# Minibinder variants against diamine N-acetyltransferase

The target was diamine N-acetyltransferase from Betaproteobacteria.

Target sequence: MPITLRPITRQNFDAVTDLELLDHQRAWVASNSYSIAQASFYPNMRARAIYAGDELVGFVMDVALEEFGDPGEYGIWRLMVDRRHQGKGYGRAALDIVLDELRARPDARKIWISYKPDNRQAQALYASLGFVETGFDEEDGETQAVLTLPAA

Starting binder sequence: LRKRRREGESAFQYLRRALREQQEAFHGDDEAFRDVKDLFRRFYRGEISPEEMEEALDVNAEYFLRRRQ

This is the structural model for those sequences.
């Protein structure tokens, strides 16, 4: 199934906000409606829907960090796949697209992620993509990791 | 943002810390969450302007913070 990332539109907004996680995953990720609202106030945040073919399956959000003092740095802010579509590689495929886009930016140096320590699926996924854990943030309660990109 | 970036803190860590309070308010209030969701539905349907949307979101954020006290 080809994975594409598409903008949030009038046509897909309701469906995106209705995507569901498994019960134990709900505490790991902010709601899609909150994330879309947040993106409306932070132009450096980019919210997109994940499609497998023509089927809406998930939501992904990335952020540029230059305006906050770190030029060439980006982050993966949200990533979720609907409970009915998990276990099919869709999260990985969506993330691959985002990483390729960010790597193509001429100033890209680092891509950040964080995740709950008990989210072992996220930990394994990001390690497989070359992210290296940098520490645990006690205030946030999350593990931080970074993908360092070669100089252009 | 209300908070300042600390020395030695990455911009990513800063942004997560600075926005955590706002995000936690939405997670802990199902009624406010429904209100924000409905607000965005109306905005995307063209029923309210971008200016009206921004004002309404400011009110809802302030409301969430008060409810946590």
């Amino acid at each position: 199934m080809p994975i594409t990332l598409r903008p949030i539109t009038r046509q897909n907004f309701d469906a995106v906000t209705d995507l569901e996680l498994l019960d134990h995953q709900r505490a790991w990720v902010a709601s899609n409606s909150y994330s879309i609202a947040q993106a409306s106030f932070y132009p450096n945040m980019r919210a997109r829907a994940i499609y497998a073919g023509d089927e809406l399956v998930g939501f992904v959000m990335d952020v540029a960090l230059e305006e906050f003092g770190d030029p060439g740095e980006y982050g993966i802010w949200r990533l979720m796949v609907d409970r009915r579509h998990q276990g099919k590689g869709y999260g990985r495929a969506a993330l691959d697209i985002v990483l390729d886009e960010l790597r193509a930016r001429p100033d890209a140096r680092k891509i950040w992620i964080s995740y709950k320590p008990d989210n072992r699926q996220a930990q394994a996924l990001y390690a497989s993509l070359g992210f290296v854990e940098t520490g645990f943030d006690e205030e946030d309660g999350e593990t931080q990791a970074v993908l360092t990109l070669p100089a252009a | 943002l209300r908070k300042r970036r600390r020395e030695g803190e990455s911009a990513f860590q800063y942004l997560r810390r600075a926005l955590r309070e706002q995000q936690e308010a939405f997670h802990g209030d199902d009624e406010a969450f429904r209100d924000v969701k409905d607000l965005f539905r109306r905005f995307y349907r063209g029923e309210i302007s971008p200016e009206e949307m921004e004002e309404a979101l400011d009110v809802n954020a302030e409301y969430f913070l008060r409810r946590r006290q």

All structures and outcomes here are model predictions, and none has been tested experimentally.

## Contacts near target Ser31, Phe41 and Asp137

With Q13R/F33E/L57V in place, predicted binding rose over the starting design, which could not be placed reliably on the target. Binder Arg13, in helix 1, formed a salt bridge with target Asp137. Glu33, in binder helix 2, hydrogen-bonded to target Ser31 and Ser33, while Val57, in binder helix 3, rested against target Phe41. Each pairing made chemical sense, but none could be credited alone. This variant became the baseline.

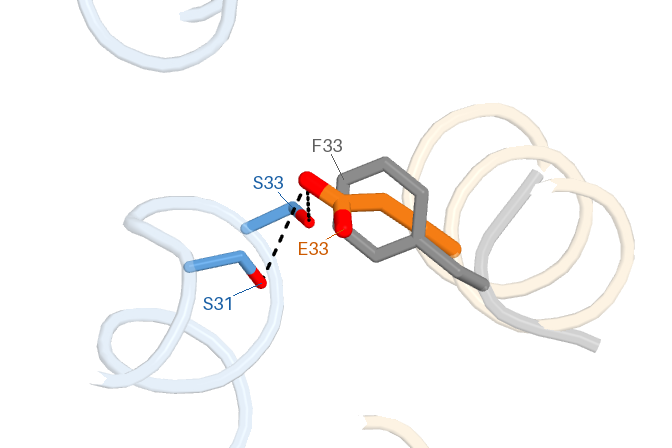
F33E beside target Ser31 and Ser33, with the old side chain gray, the new one orange and target residues blue. Here and below, any dashes link polar atoms that lie close in one sampled model; only those that persist from model to model count as bonds in the text.

In the H27D variant, predicted recognition of the target was about equal to the baseline's. The binder's loop histidine had leaned on target Ala27, whereas aspartate only grazed Ala30 and Ser31. Binder Glu33 also lost its hydrogen bond to target Ser31, apparently at little cost. His27 stayed.

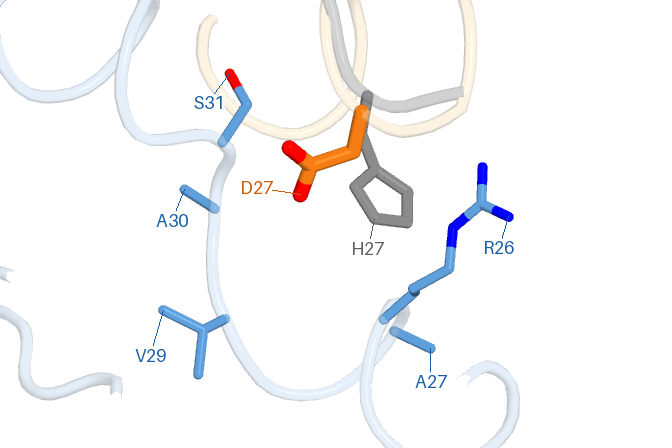
H27D near target Ala27, Ala30 and Ser31.

## Binder helix 1, its preceding loop and helix 3

Relative to the baseline, A11F made the design a poorer predicted binder and was dropped. Binder Ala11 had nestled against target Leu65, Phe68 and Asp70, with a backbone hydrogen bond to Asp70. Phenylalanine left no reliable bound arrangement, probably because its ring could not fit where helix 1 approached so closely.

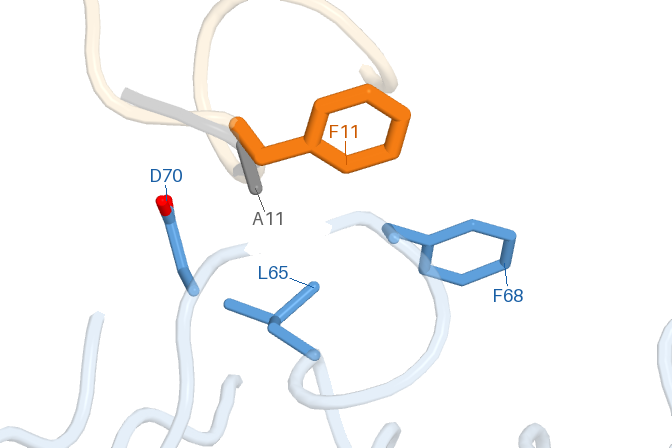
A11F beside target Leu65, Phe68 and Asp70.

Modelled engagement of the target by the R20K variant persisted essentially unchanged. Binder Arg20 had lain against target Glu139, and lysine lay against Asp140 instead. Either kept a positive charge beside this acidic loop, and arginine was retained.

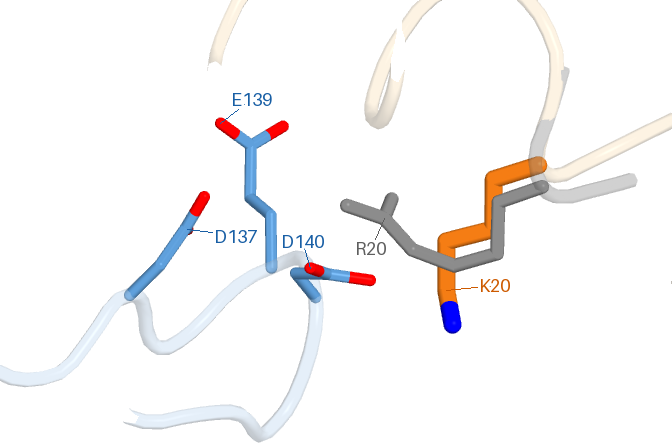
R20K near target Asp137, Glu139 and Asp140.

As for L15Y, predicted binding stayed put. Binder Leu15 had touched target Met45, Phe68 and Trp77, of which tyrosine kept only Phe68. Elsewhere, binder Leu1 and Arg5 lost contacts with target Phe68, while binder Lys3 gained a salt bridge to target Glu139. Gains and losses may have cancelled, and Leu15 remained.

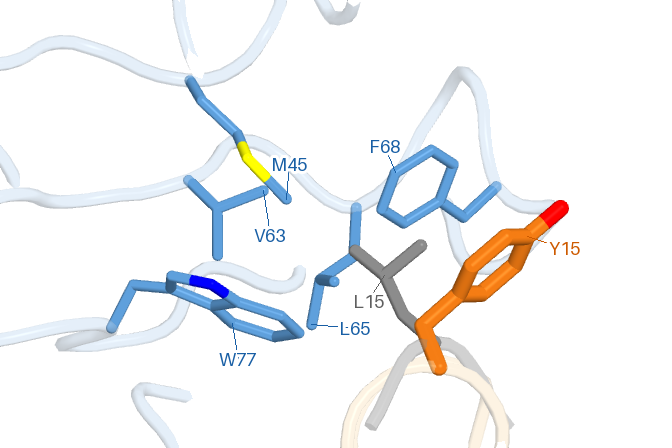
L15Y beside target Met45, Phe68 and Trp77.

Y63R had no appreciable effect on computed binding and was not kept. Neither side chain at this helix 3 position held a lasting contact with the target.

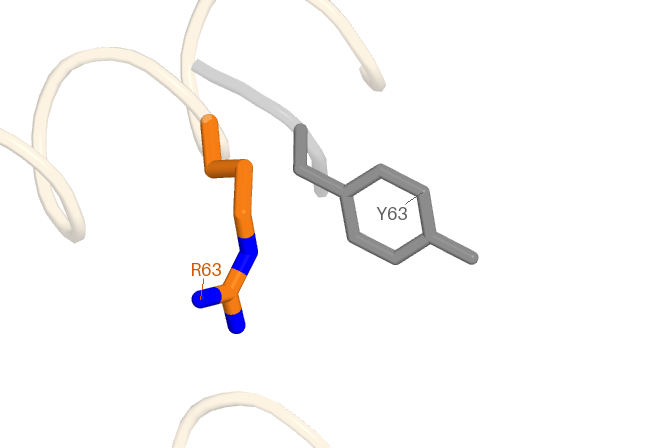
Y63R, with no target residue close enough to be drawn.

With R6K in place, predicted binding stayed level. Lysine preserved this binder loop's salt bridge to target Glu139, suggesting that either positive side chain would serve. Binder Arg16 lost its bridge to target Asp140 without evident penalty. The baseline kept Arg6.

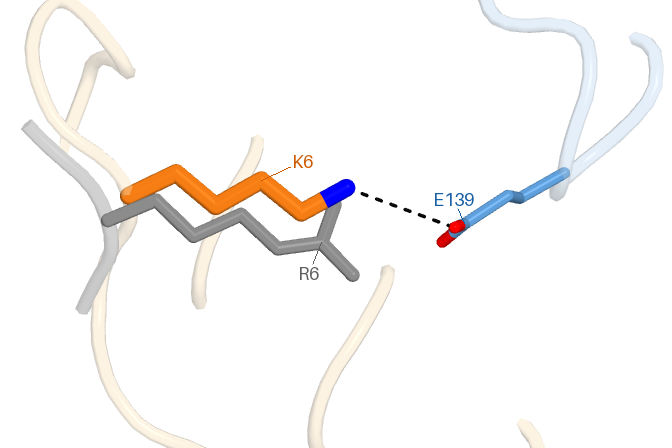
R6K beside target Glu139.

In the F12Y variant, modelled recognition roughly matched the baseline's. Binder Phe12 had sat among target Leu65, Gly75, Trp77, Trp112, Ile113 and Ser114, mostly strand residues. Tyrosine kept these neighbors, reached target Val63 and hydrogen-bonded to the backbone of Ile76 and Ser114. Those bonds may only have repaid the cost of removing its hydroxyl from water. Phe12 stayed.

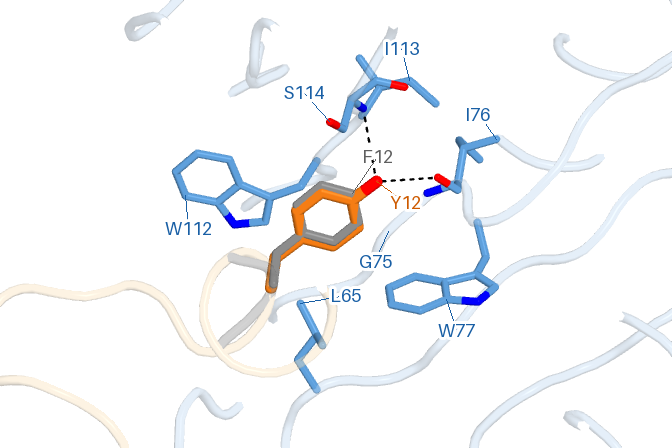
F12Y among target Ile76, Trp77, Trp112 and Ser114.

Relative to the baseline, L15F gave an equivalent predicted binder and was set aside. Phenylalanine kept leucine's partners and added target Tyr42, Asn44 and Leu65, although binder Ala11 lost touch with Leu65. As with tyrosine, a larger side chain brought no apparent advantage here.

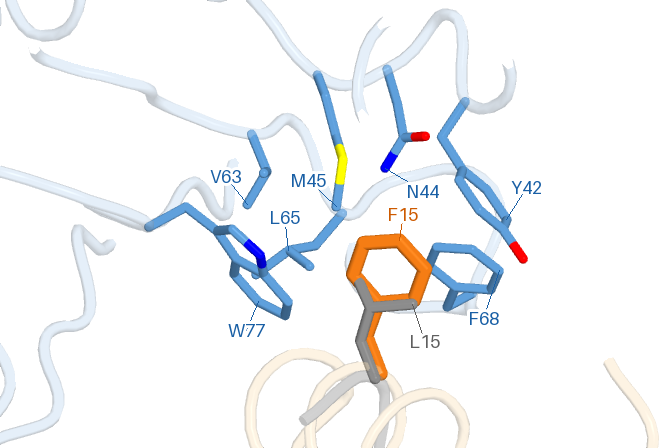
L15F among target Tyr42, Met45, Leu65, Phe68 and Trp77.

## Binder helix 2

Predicted engagement of the target by the R45D variant intensified. Binder Arg45 had only brushed target Arg10, whereas aspartate formed a salt bridge with it. The gain probably came from turning a like-charge encounter into an attraction. Asp45 entered the baseline.

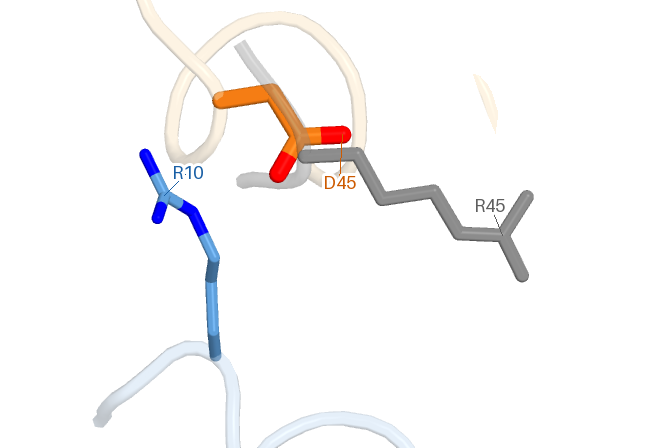
R45D beside target Arg10.

For V36L, computed binding went up, and the replacement was carried forward. Binder Val36 had touched target Ser33, and the longer leucine also reached Tyr34. Nonpolar contact with that aromatic residue plausibly helped. Elsewhere, binder Pro50 settled against target Phe41, while binder Lys37 slipped away from target Thr17 and Ser33.

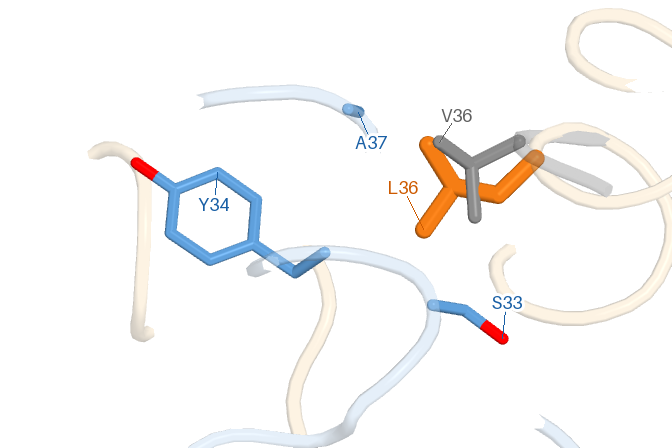
V36L beside target Ser33, Tyr34 and Ala37.

R41Y was neutral for predicted binding. Binder Arg41 had skimmed target Arg10 and Phe13; tyrosine lay against both and hydrogen-bonded to target Asp14. The added contacts did not explain the flat result, and Arg41 stayed.

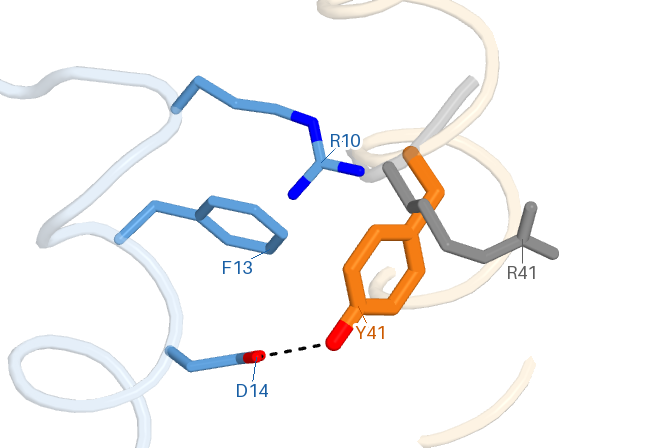
R41Y near target Arg10, Phe13 and Asp14.

## Contacts near target Trp77 and Tyr34

With R16K in place, modelled binding held steady. Binder Arg16 had made salt bridges to target Asp140 and Glu142 and a hydrogen bond to Ser114. Lysine lost these but still lay against target Trp77, near the like-charged Arg78. The polar links may have contributed less than they appeared to, though the baseline kept Arg16.

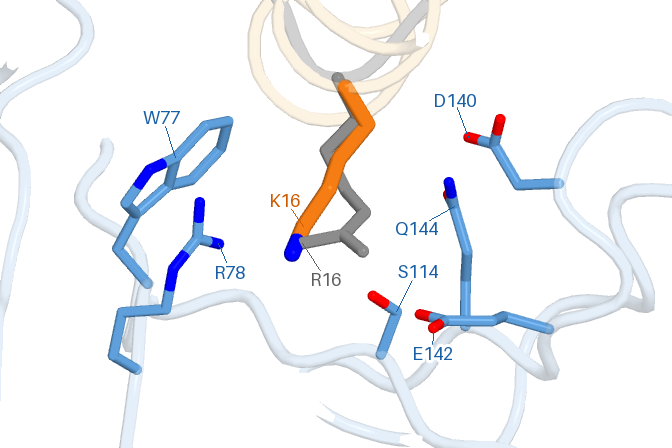
R16K among target Trp77, Arg78, Ser114, Asp140 and Glu142.

In the Y14I/H27W/L36Y variant, predicted recognition was far poorer than in the baseline. Binder Tyr14 had made no persistent target contact, His27 had grazed target Arg26, Ala27 and Val29, and binder Leu36 had fitted against target Ser33 and Tyr34. Afterward, the binder could not be positioned with confidence. Larger rings at 27 or 36 may have crowded the interface, or Ile14 may have unsettled the binder's fold. The causes could not be separated, and all were discarded.

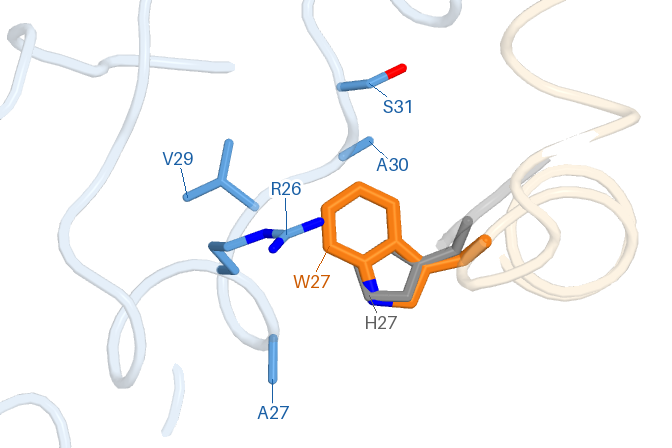
H27W near target Arg26, Ala27 and Val29.

## The target helix around Ala37

Relative to the baseline, M53L made the design a far poorer predicted binder, so Met53 stayed. Both side chains touched target Phe41, but binder Phe40, Phe43 and Pro50 lost contact with target Ser33, Ser40 and Phe41, respectively. Branched leucine may have shifted the helices where flexible methionine had fitted. New contacts, including a hydrogen bond from binder Glu33 to target Ser31, apparently did not compensate.

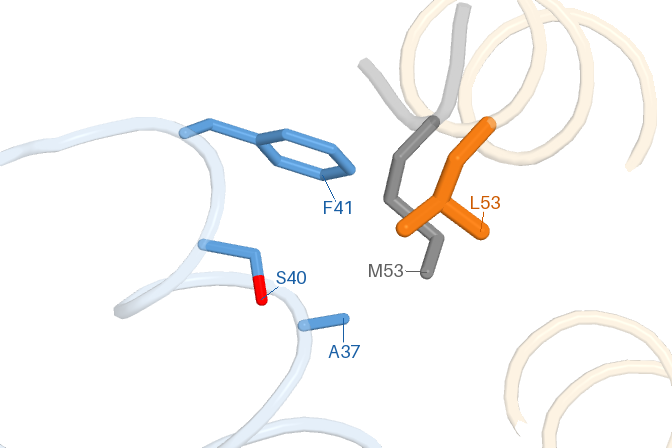
M53L beside target Ala37, Ser40 and Phe41.

Computed engagement of the target by the F40L variant intensified greatly, and it became the baseline. Binder Phe40 had contacted target Phe13, Thr17, Ser33, Ile36 and Ala37, and leucine kept all but Thr17. Binder Tyr44 now reached target Ile36, and binder Met53 reached target Ala37. The smaller side chain probably let its neighbors settle closer to this largely nonpolar surface.

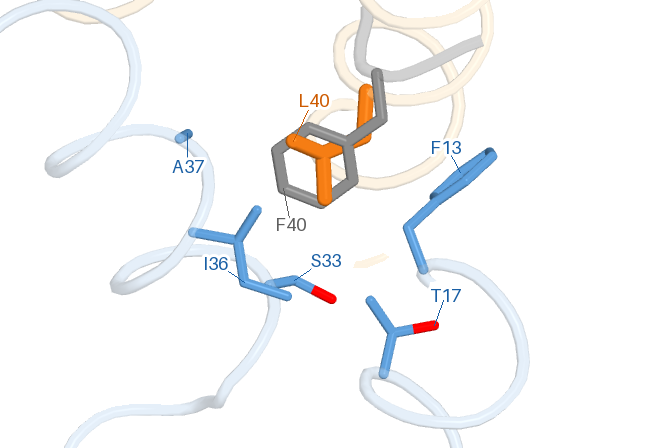
F40L among target Phe13, Thr17, Ser33, Ile36 and Ala37.

In the case of L1M/R13Q/L40F, predicted binding went down sharply, and the baseline stood. Binder residue 1 moved from target Phe68 to Tyr42, and neutral Gln13 on the binder lost the salt bridge to target Asp137. With Phe40 restored, binder Tyr44 and Met53 lost their contacts with target Ile36 and Ala37. The F40L result suggested that this reversal contributed, but the shares of the other replacements were unresolved.

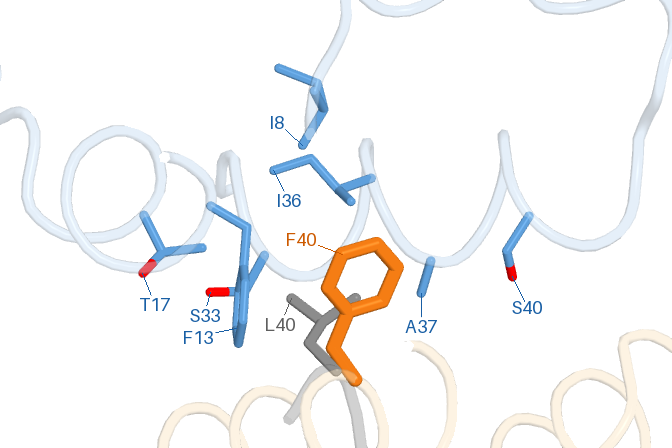
L40F among target Phe13, Ile36 and Ala37.

## The whole interface

The best design carried Q13R/F33E/V36L/F40L/R45D/L57V. Its interface was modelled with confidence, and it was predicted to bind far better than the start.

Final binder sequence: LRKRRREGESAFRYLRRALREQQEAFHGDDEAERDLKDLLRRFYDGEISPEEMEEAVDVNAEYFLRRRQ

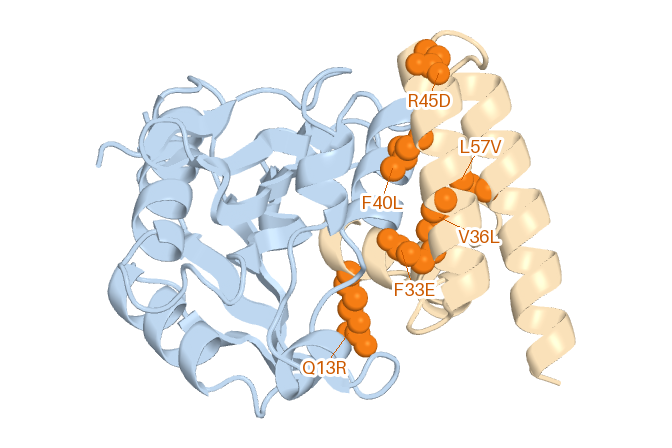
The final complex, with the target pale blue, the binder pale orange and side chains that differ from the start as orange spheres.

The predictions favored closely fitted nonpolar side chains against the target helix spanning Ser33 to Phe41: leucine at binder positions 36 and 40, and methionine at 53. They also favored aspartate at binder position 45, opposite target Arg10. Binder Arg13, Glu33 and Val57 were supported as a group, supplying a salt bridge, hydrogen bonds and nonpolar contact.

On binder helix 1, the favored arrangement had a small residue at 11, an aromatic ring at 12, and leucine or an aromatic at 15. Arginine and lysine served about equally at binder positions 6, 16 and 20, near the target's acidic loop.

The predictions argued against phenylalanine at binder positions 11 and 40, leucine at 53, and the Y14I/H27W/L36Y combination. Extra contacts alone did not improve predicted binding at 12, 15 or 41; matching the available space and the facing charge appeared to matter more.